The starting design is an antibody Fv set against a putative peptidoglycan binding domain-containing protein from Eubacteriales, where it covers a loop and the neighbouring helices. All structures and binding effects described here are computed, and would need to be confirmed by experiment.

Target sequence: MVCRRRILRIGNWGDDVAILQNTLASLDYYTGPIDGIFGPLTRQAVMRLQADNGLVPDGIVGPLTYNVIDQLVP

Starting design: VH: QVQLVQSGAEVKKPGASVKVSCKAFGYTFTDHSIHWVRQAPGQGLEWVGWINPDNGRTKYAQKFQGRVTMTRDTSISTAYMELSRLRSDDTAVYYCARRSKAEGPRAFDVWGQGTMVTVSS VL: DIQMTQSPSSVSASVGDRVTIACRASQDTMDDLNWYQQRPGKAPQLLIYAADNLESGVPSRFSGSGSGTDFTLTINSLQPEDFATYYCQQAFRYPRTFGGGTKLEIK

In silico complex, binder last:
């Protein structure tokens, strides 16, 4: 049983990436297509969110980044 | 044609509040965030905050946190900025600006004409 | 906050001149760097976005260059309508911050 969301980074694709993109757009970090493909625009949006929230802006959605997102969009 | 039209100039005393309106024309209001930027006389530009008109989410510069409230009315495509506990250094032209949907930098591609707010005894 | 430093603060030039304006960020902007023109008594207008992309309708005599923390706006063959104040702005991190401005005056 998997209780954790996978780590998302450039090159990933799927429904979880599309959900991430929609969330980043709603928070005014993302302006690209909601296509479920984690590309350079998605990476840059993650870096913006990370920088604003005191995280290392590595563009990788791991547990710390997921926790920030959950606090911003409960 | 795309434009933002702001309410008229305001003169206020210290301690009062001001509410500036920004009405959008020529585009789908809920598709673009609205940012507020101010300019004191003879000075540069200072970002105040933004509102997402679709969901009402806001973000404010820390300097204004607790004194600024941004709202919108989607039925009339209008955004509002209210600044309370005014002081003389709040005297400025207040602009609303639309954030571009072009991919990348999130630039402000359309600006309102500005609203002069003067705070004086 | 990312601090934006513009230089020079003012410049005098003649119609037909080439002018460059520098903008430096205190931190990497990841090229989220925009340029605006503000004519006296008017709202700012977007010229350049993402460091080097010309906004639609802006004359080709305007160009942007640079990356990371160091950026330049170049105006080739100045026209009378180009005498204005120019601002750079970073959009990577909140609060969005602007340079102090460069006032371009007719000589």

Binder residues are labelled HC (heavy chain) or LC (light chain), and are numbered sequentially along each chain.

The HC gathers around target Asp28, which forms hydrogen bonds with HC Ser33 and His35 and a salt bridge with HC Arg99. HC Trp50 lies against target Leu27 and Asp28, while HC Asn52 and Arg57 bond to the backbone of target Ser26 and Leu72, respectively. The LC mainly faces the target helix bearing Gln44, Met47, Arg48, Ala51 and Asp52. Both chains reach target Asp28 and Arg48.

## Round 1: HC 104

Serine is tried in place of HC Gly104, whose backbone forms hydrogen bonds with target Thr31 and Arg48. Predicted affinity is essentially unchanged, and the starting design remains the parent, the design against which the next variant is judged. The serine makes no lasting contact with the target, which suggests that the glycine's bonds contribute little overall.

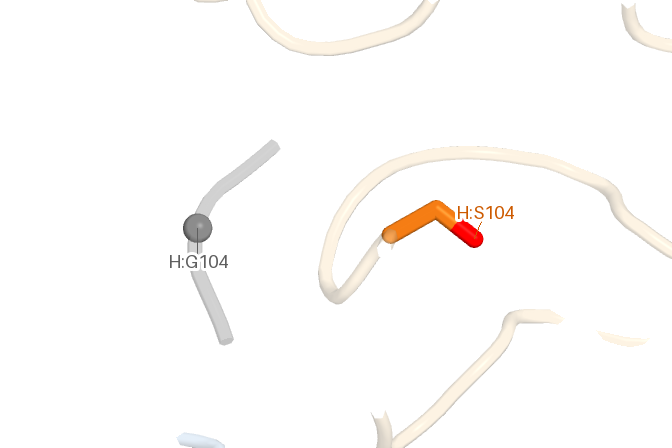
Serine (orange) in place of HC Gly104 (gray), with the parent laid onto the new pose; target residues, blue in close-ups, are too distant to be drawn. The close-ups each come from a single predicted structure, whose polar contacts are dashed; only those that persist from model to model count as bonds in the text.

## Round 2: HC 33 and LC 93

This variant has asparagine in place of HC Ser33, a hydrogen-bond partner of target Asp28, and proline in place of LC Arg93, which rests against target Ala51. The result is a predicted loss. The variant cannot be placed reliably on the target, so any explanation is tentative: asparagine may crowd the aspartate, or proline may distort its LC loop.

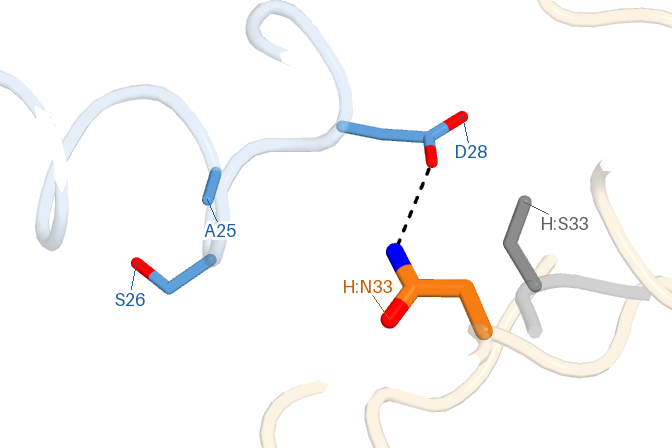
Asparagine in place of HC Ser33, with target Ala25, Ser26 and Asp28.

## Round 3: LC 93 and 94

Tryptophan goes in place of LC Arg93, next to target Ala51, and histidine in place of LC Tyr94. The tyrosine bonds to target Asp28, lies against target Tyr29 and Asp52, and bonds to the latter through its backbone. Predicted affinity decreases. No dependable binding geometry emerges, and the effects of the two adjacent substitutions cannot be separated.

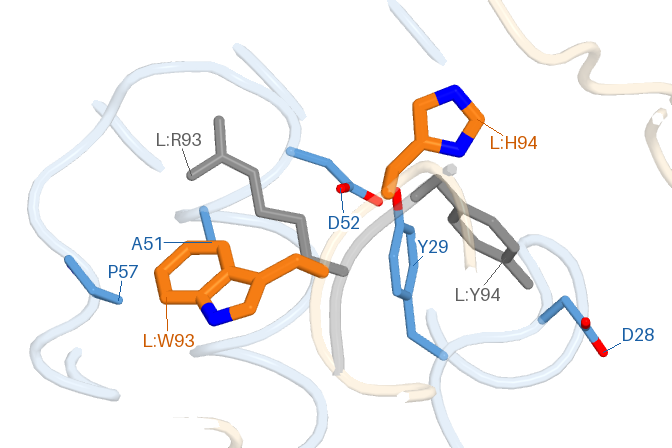
Tryptophan in place of LC Arg93 and histidine in place of LC Tyr94, laid onto the parent's pose beside target Asp28, Tyr29, Ala51 and Asp52.

## Round 4: HC 33 and LC 32

Alanine in place of HC Ser33 is paired with glycine in place of LC Asp32. The serine bonds to target Asp28, while the LC aspartate bonds to target Gln44 and forms a salt bridge with target Arg48. A predicted loss follows, with the pose left uncertain. Neither new residue has a polar side chain, so anchoring could plausibly suffer at either site.

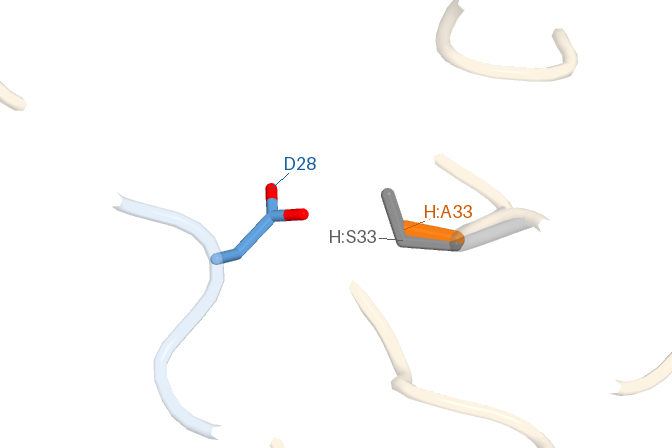
Alanine in place of HC Ser33, laid onto the parent's pose beside target Asp28.

## Round 5: HC 104 and 106, LC 93 and 94

The HC receives histidine in place of Gly104 and aspartate in place of Arg106, both of which contact target Thr31 and Arg48. The LC receives leucine in place of Arg93 and asparagine in place of Tyr94, which between them touch target Asp28, Tyr29, Ala51 and Asp52. Together they decrease predicted affinity. An aspartate might be expected to suit target Arg48, but with two loops altered and no trustworthy pose, its own effect is unknown.

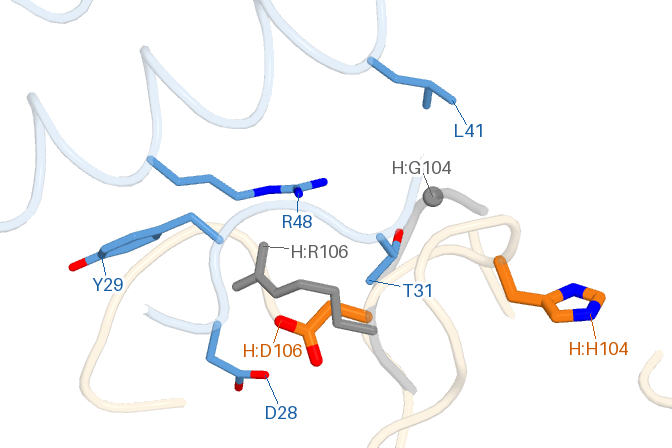
Histidine in place of HC Gly104 and aspartate in place of HC Arg106, laid onto the parent's pose near target Tyr29, Thr31 and Arg48.

## Round 6: HC 57 and 106, LC 92 and 94

Aspartate again stands in place of HC Arg106, now with glutamine in place of HC Arg57, alanine in place of LC Phe92 and lysine in place of LC Tyr94. HC Arg57 touches target Leu27 and Leu72, and LC Phe92 covers target Met47, Arg48 and Ala51; the other two sit as before. The predicted loss is large, and no clear pose is found. Removing two aromatic rings probably costs packing against the helix, although no single substitution can be blamed.

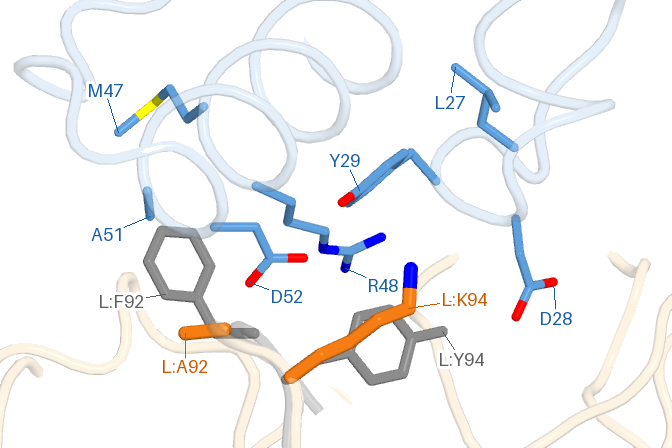
Alanine in place of LC Phe92 and lysine in place of LC Tyr94, with target Asp28, Tyr29, Met47, Arg48, Ala51 and Asp52.

## Round 7: HC 106

The only substitution is methionine in place of HC Arg106, which lies against target Thr31 and Arg48 and brings its positive charge close to the latter. Predicted affinity increases greatly, and this variant becomes the parent. Methionine keeps both contacts and also reaches target Asp28 and Tyr29. Its flexible, uncharged side chain probably fills the space without the repulsion between two arginines.

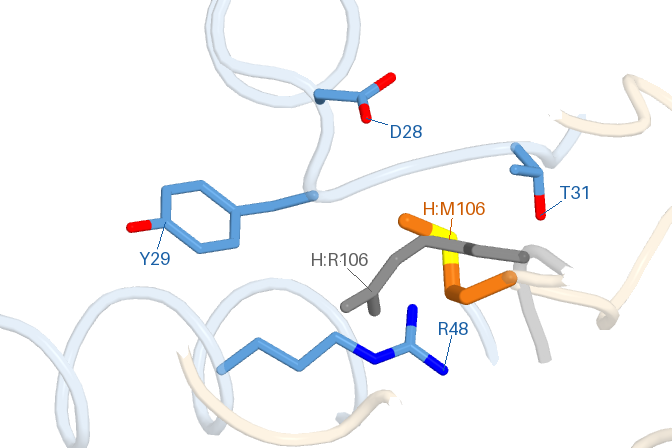
Methionine in place of HC Arg106, with target Asp28, Tyr29, Thr31 and Arg48.

## Round 8: LC 91 and 93

Lysine is introduced in place of both LC Ala91 and LC Arg93. In the new parent, the alanine grazes target Arg48, while the arginine rests on target Ala51, bonds to its backbone and pairs with target Asp52. The outcome is a large predicted loss.

Both lysines make only glancing contact, and hydrogen bonds from HC Arg57 and LC Tyr94 to the target backbone disappear. Positive charge near target Arg48 may again be unfavorable, though losing the LC arginine's contacts could matter as much.

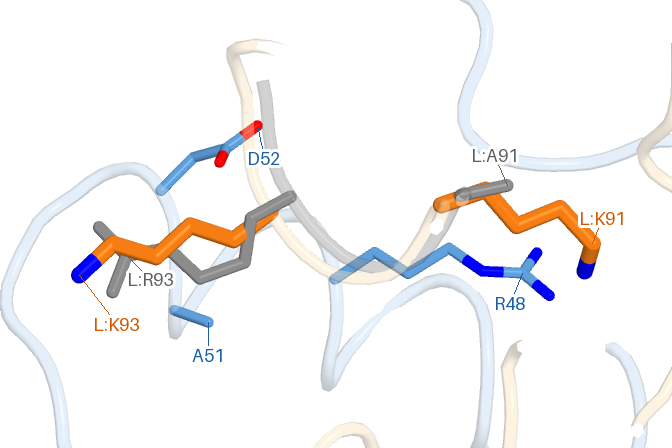
Lysines in place of LC Ala91 and Arg93, with target Arg48, Ala51 and Asp52.

## Round 9: HC 99, 103 and 104, LC 32

The HC takes histidine in place of Arg99, threonine in place of Glu103 and methionine in place of Gly104, and the LC takes serine in place of Asp32. HC Arg99 and LC Asp32 form salt bridges with target Asp28 and Arg48, respectively, while the glutamate touches target Leu41 and the glycine bonds to target Thr31. Predicted affinity decreases.

Both salt bridges give way to hydrogen bonds, and the threonine and methionine make little or no contact. The backbone of LC Ala91 gains a bond to target Arg48, but LC Tyr94 loses its packing with target Asp52. The missing charge pairs are a likely cause.

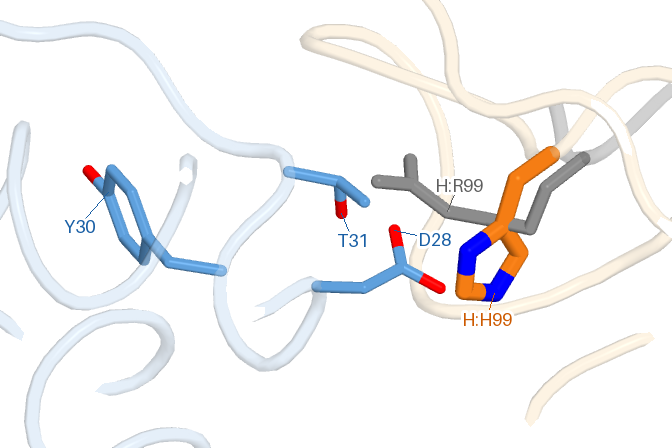
Histidine in place of HC Arg99, with target Asp28, Tyr30 and Thr31.

## Round 10: LC 32

Threonine is tested alone in place of LC Asp32, the partner of target Gln44 and Arg48. It brings a large predicted loss and leaves the binding geometry unresolved. A neutral, branched side chain is presumably a poor substitute for a carboxylate facing an arginine.

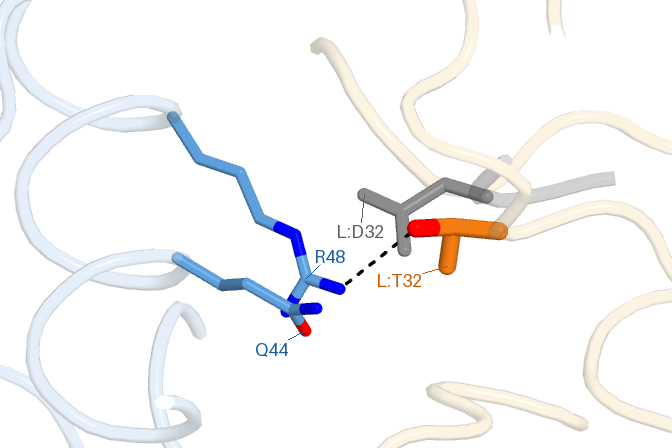
Threonine in place of LC Asp32, with target Gln44 and Arg48.

## Round 11: HC 100

Histidine goes in place of HC Ser100, which only brushes target Thr31. Predicted affinity holds about level, and the parent is retained. The histidine's contact is equally faint, suggesting that this side chain has little part in the interface.

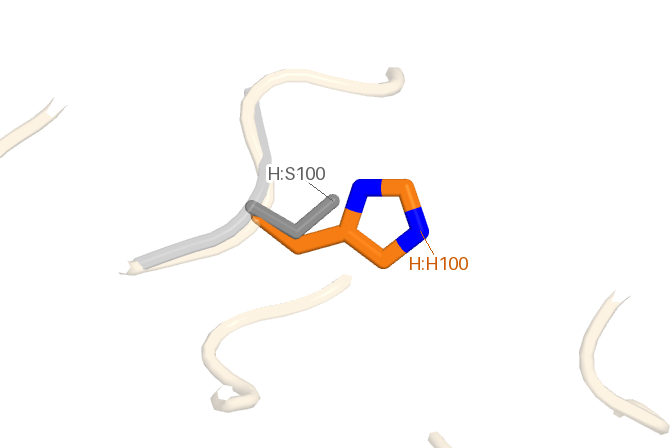
Histidine in place of HC Ser100, with no target residue near enough to be drawn.

## Round 12: LC 32

Lysine in place of LC Asp32 reverses the charge of the residue that meets target Gln44 and Arg48. Predicted affinity decreases sharply. There is no reliable pose to inspect, but attraction to the arginine has probably become repulsion. Together with the threonine result, this points to a preference for negative charge here.

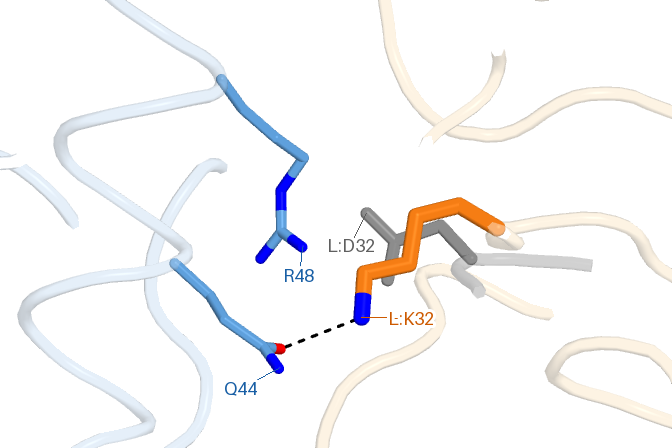
Lysine in place of LC Asp32, with target Gln44 and Arg48.

## Round 13: HC 101 and LC 30

Asparagine in place of HC Lys101 accompanies phenylalanine in place of LC Met30. The lysine skims target Thr31, while the methionine lies against target Met47 and bonds through its backbone to target Gln44. The pair gives a predicted gain, and both substitutions pass into the parent.

Phenylalanine keeps the contact with target Met47 without the backbone bond. The asparagine stays peripheral, but the backbone of HC Ala102 now bonds to target Thr31. Either aromatic packing or a small adjustment of the HC loop could account for the gain.

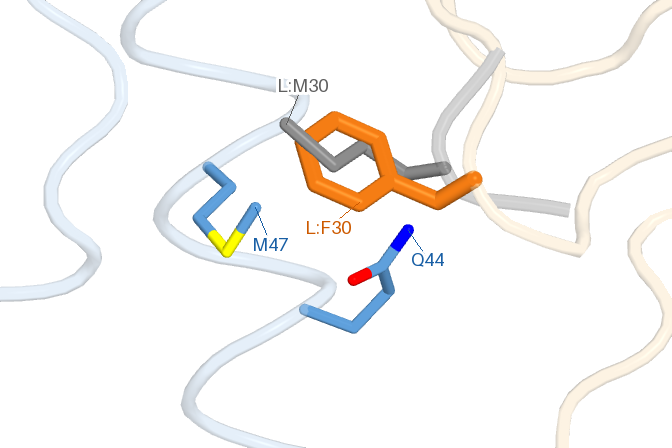
Phenylalanine in place of LC Met30, with target Gln44 and Met47.

## Round 14: HC 101, 104 and 106, LC 94

This round puts leucine in place of HC Asn101, serine in place of HC Gly104, asparagine in place of HC Met106 and serine in place of LC Tyr94. All three outgoing HC residues meet target Thr31, the asparagine only faintly, and the glycine and methionine also reach target Arg48. The methionine and tyrosine both contact target Asp28 and Tyr29, and the tyrosine also meets target Asp52. Predicted affinity increases, and all four substitutions are carried forward.

HC Leu101 settles against target Thr31, HC Ser104 has no stable contact, and HC Asn106 touches only target Arg48. LC Ser94 keeps the backbone bond to target Asp52, which gains a salt bridge with HC Lys59. HC Arg99 adds bonds to the backbone of target Asp28 and Tyr29, although it and HC Ala102 release target Thr31, and HC Glu103 leaves target Leu41. Smaller side chains at LC 94 and HC 106 may let the lysine and arginine approach, but no substitution is isolated as the cause.

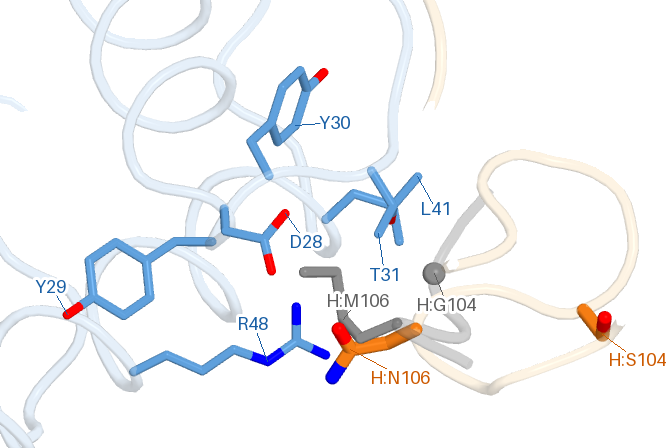
Asparagine in place of HC Met106 and serine in place of HC Gly104, with target Asp28, Tyr29, Thr31 and Arg48.

## Round 15: LC 32 and 94

Tyrosine stands in place of LC Asp32, which pairs with target Arg48, and methionine in place of LC Ser94, whose backbone bonds to target Asp52. A large predicted loss results, and the parent is kept. The pose is uncertain, but losing the salt bridge would fit every other substitution at LC 32; the methionine may also contribute.

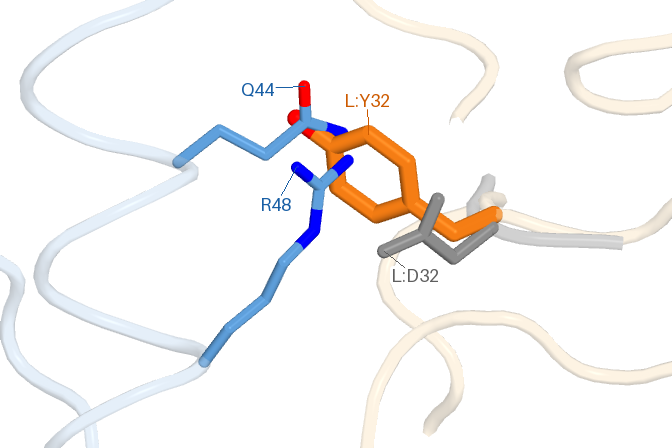
Tyrosine in place of LC Asp32, laid onto the parent's pose beside target Gln44 and Arg48.

## What the predictions favor

The round 14 variant ranks highest, with a large predicted gain over the start and a confidently modelled interface. It differs from the start in carrying HC Leu101, Ser104 and Asn106, and LC Phe30 and Ser94.

Its sequence: VH: QVQLVQSGAEVKKPGASVKVSCKAFGYTFTDHSIHWVRQAPGQGLEWVGWINPDNGRTKYAQKFQGRVTMTRDTSISTAYMELSRLRSDDTAVYYCARRSLAESPNAFDVWGQGTMVTVSS VL: DIQMTQSPSSVSASVGDRVTIACRASQDTFDDLNWYQQRPGKAPQLLIYAADNLESGVPSRFSGSGSGTDFTLTINSLQPEDFATYYCQQAFRSPRTFGGGTKLEIK

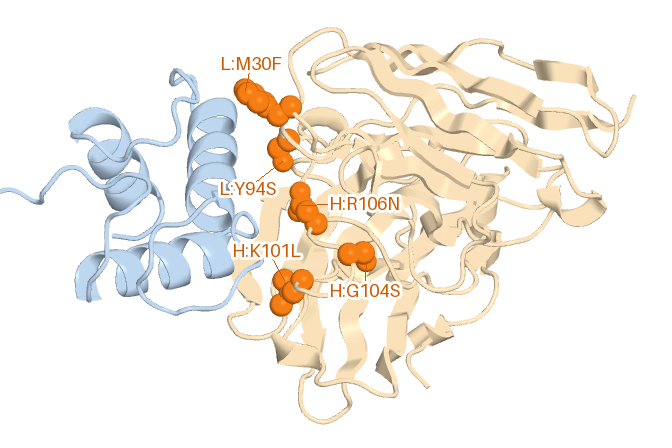
The whole final complex, with the target pale blue, the binder pale orange and side chains that differ from the start as orange spheres.

The predictions favor a binder that complements two charges, target Asp28 and Arg48. The first is met by arginine at HC 99, supported by hydrogen bonds from HC Ser33 and His35. The second calls for aspartate at LC 32 and an uncharged side chain at HC 106, the two preferences best supported by single substitutions.

Around these, aromatic rings at HC 50, LC 30 and LC 92 cover target Leu27, Met47 and Ala51. HC Asn52, HC Arg57 and LC Arg93 bond to the target backbone, HC Leu101 meets target Thr31, and HC Lys59 pairs with target Asp52. These roles rest on modelled contacts and grouped substitutions, so they are less certain. LC 94 can be small in a suitable setting, while HC 100 tolerates histidine and HC 104 serine. The predictions argue against adding positive charge near target Arg48, giving up either central salt bridge, or stripping the aromatic cover from the helix.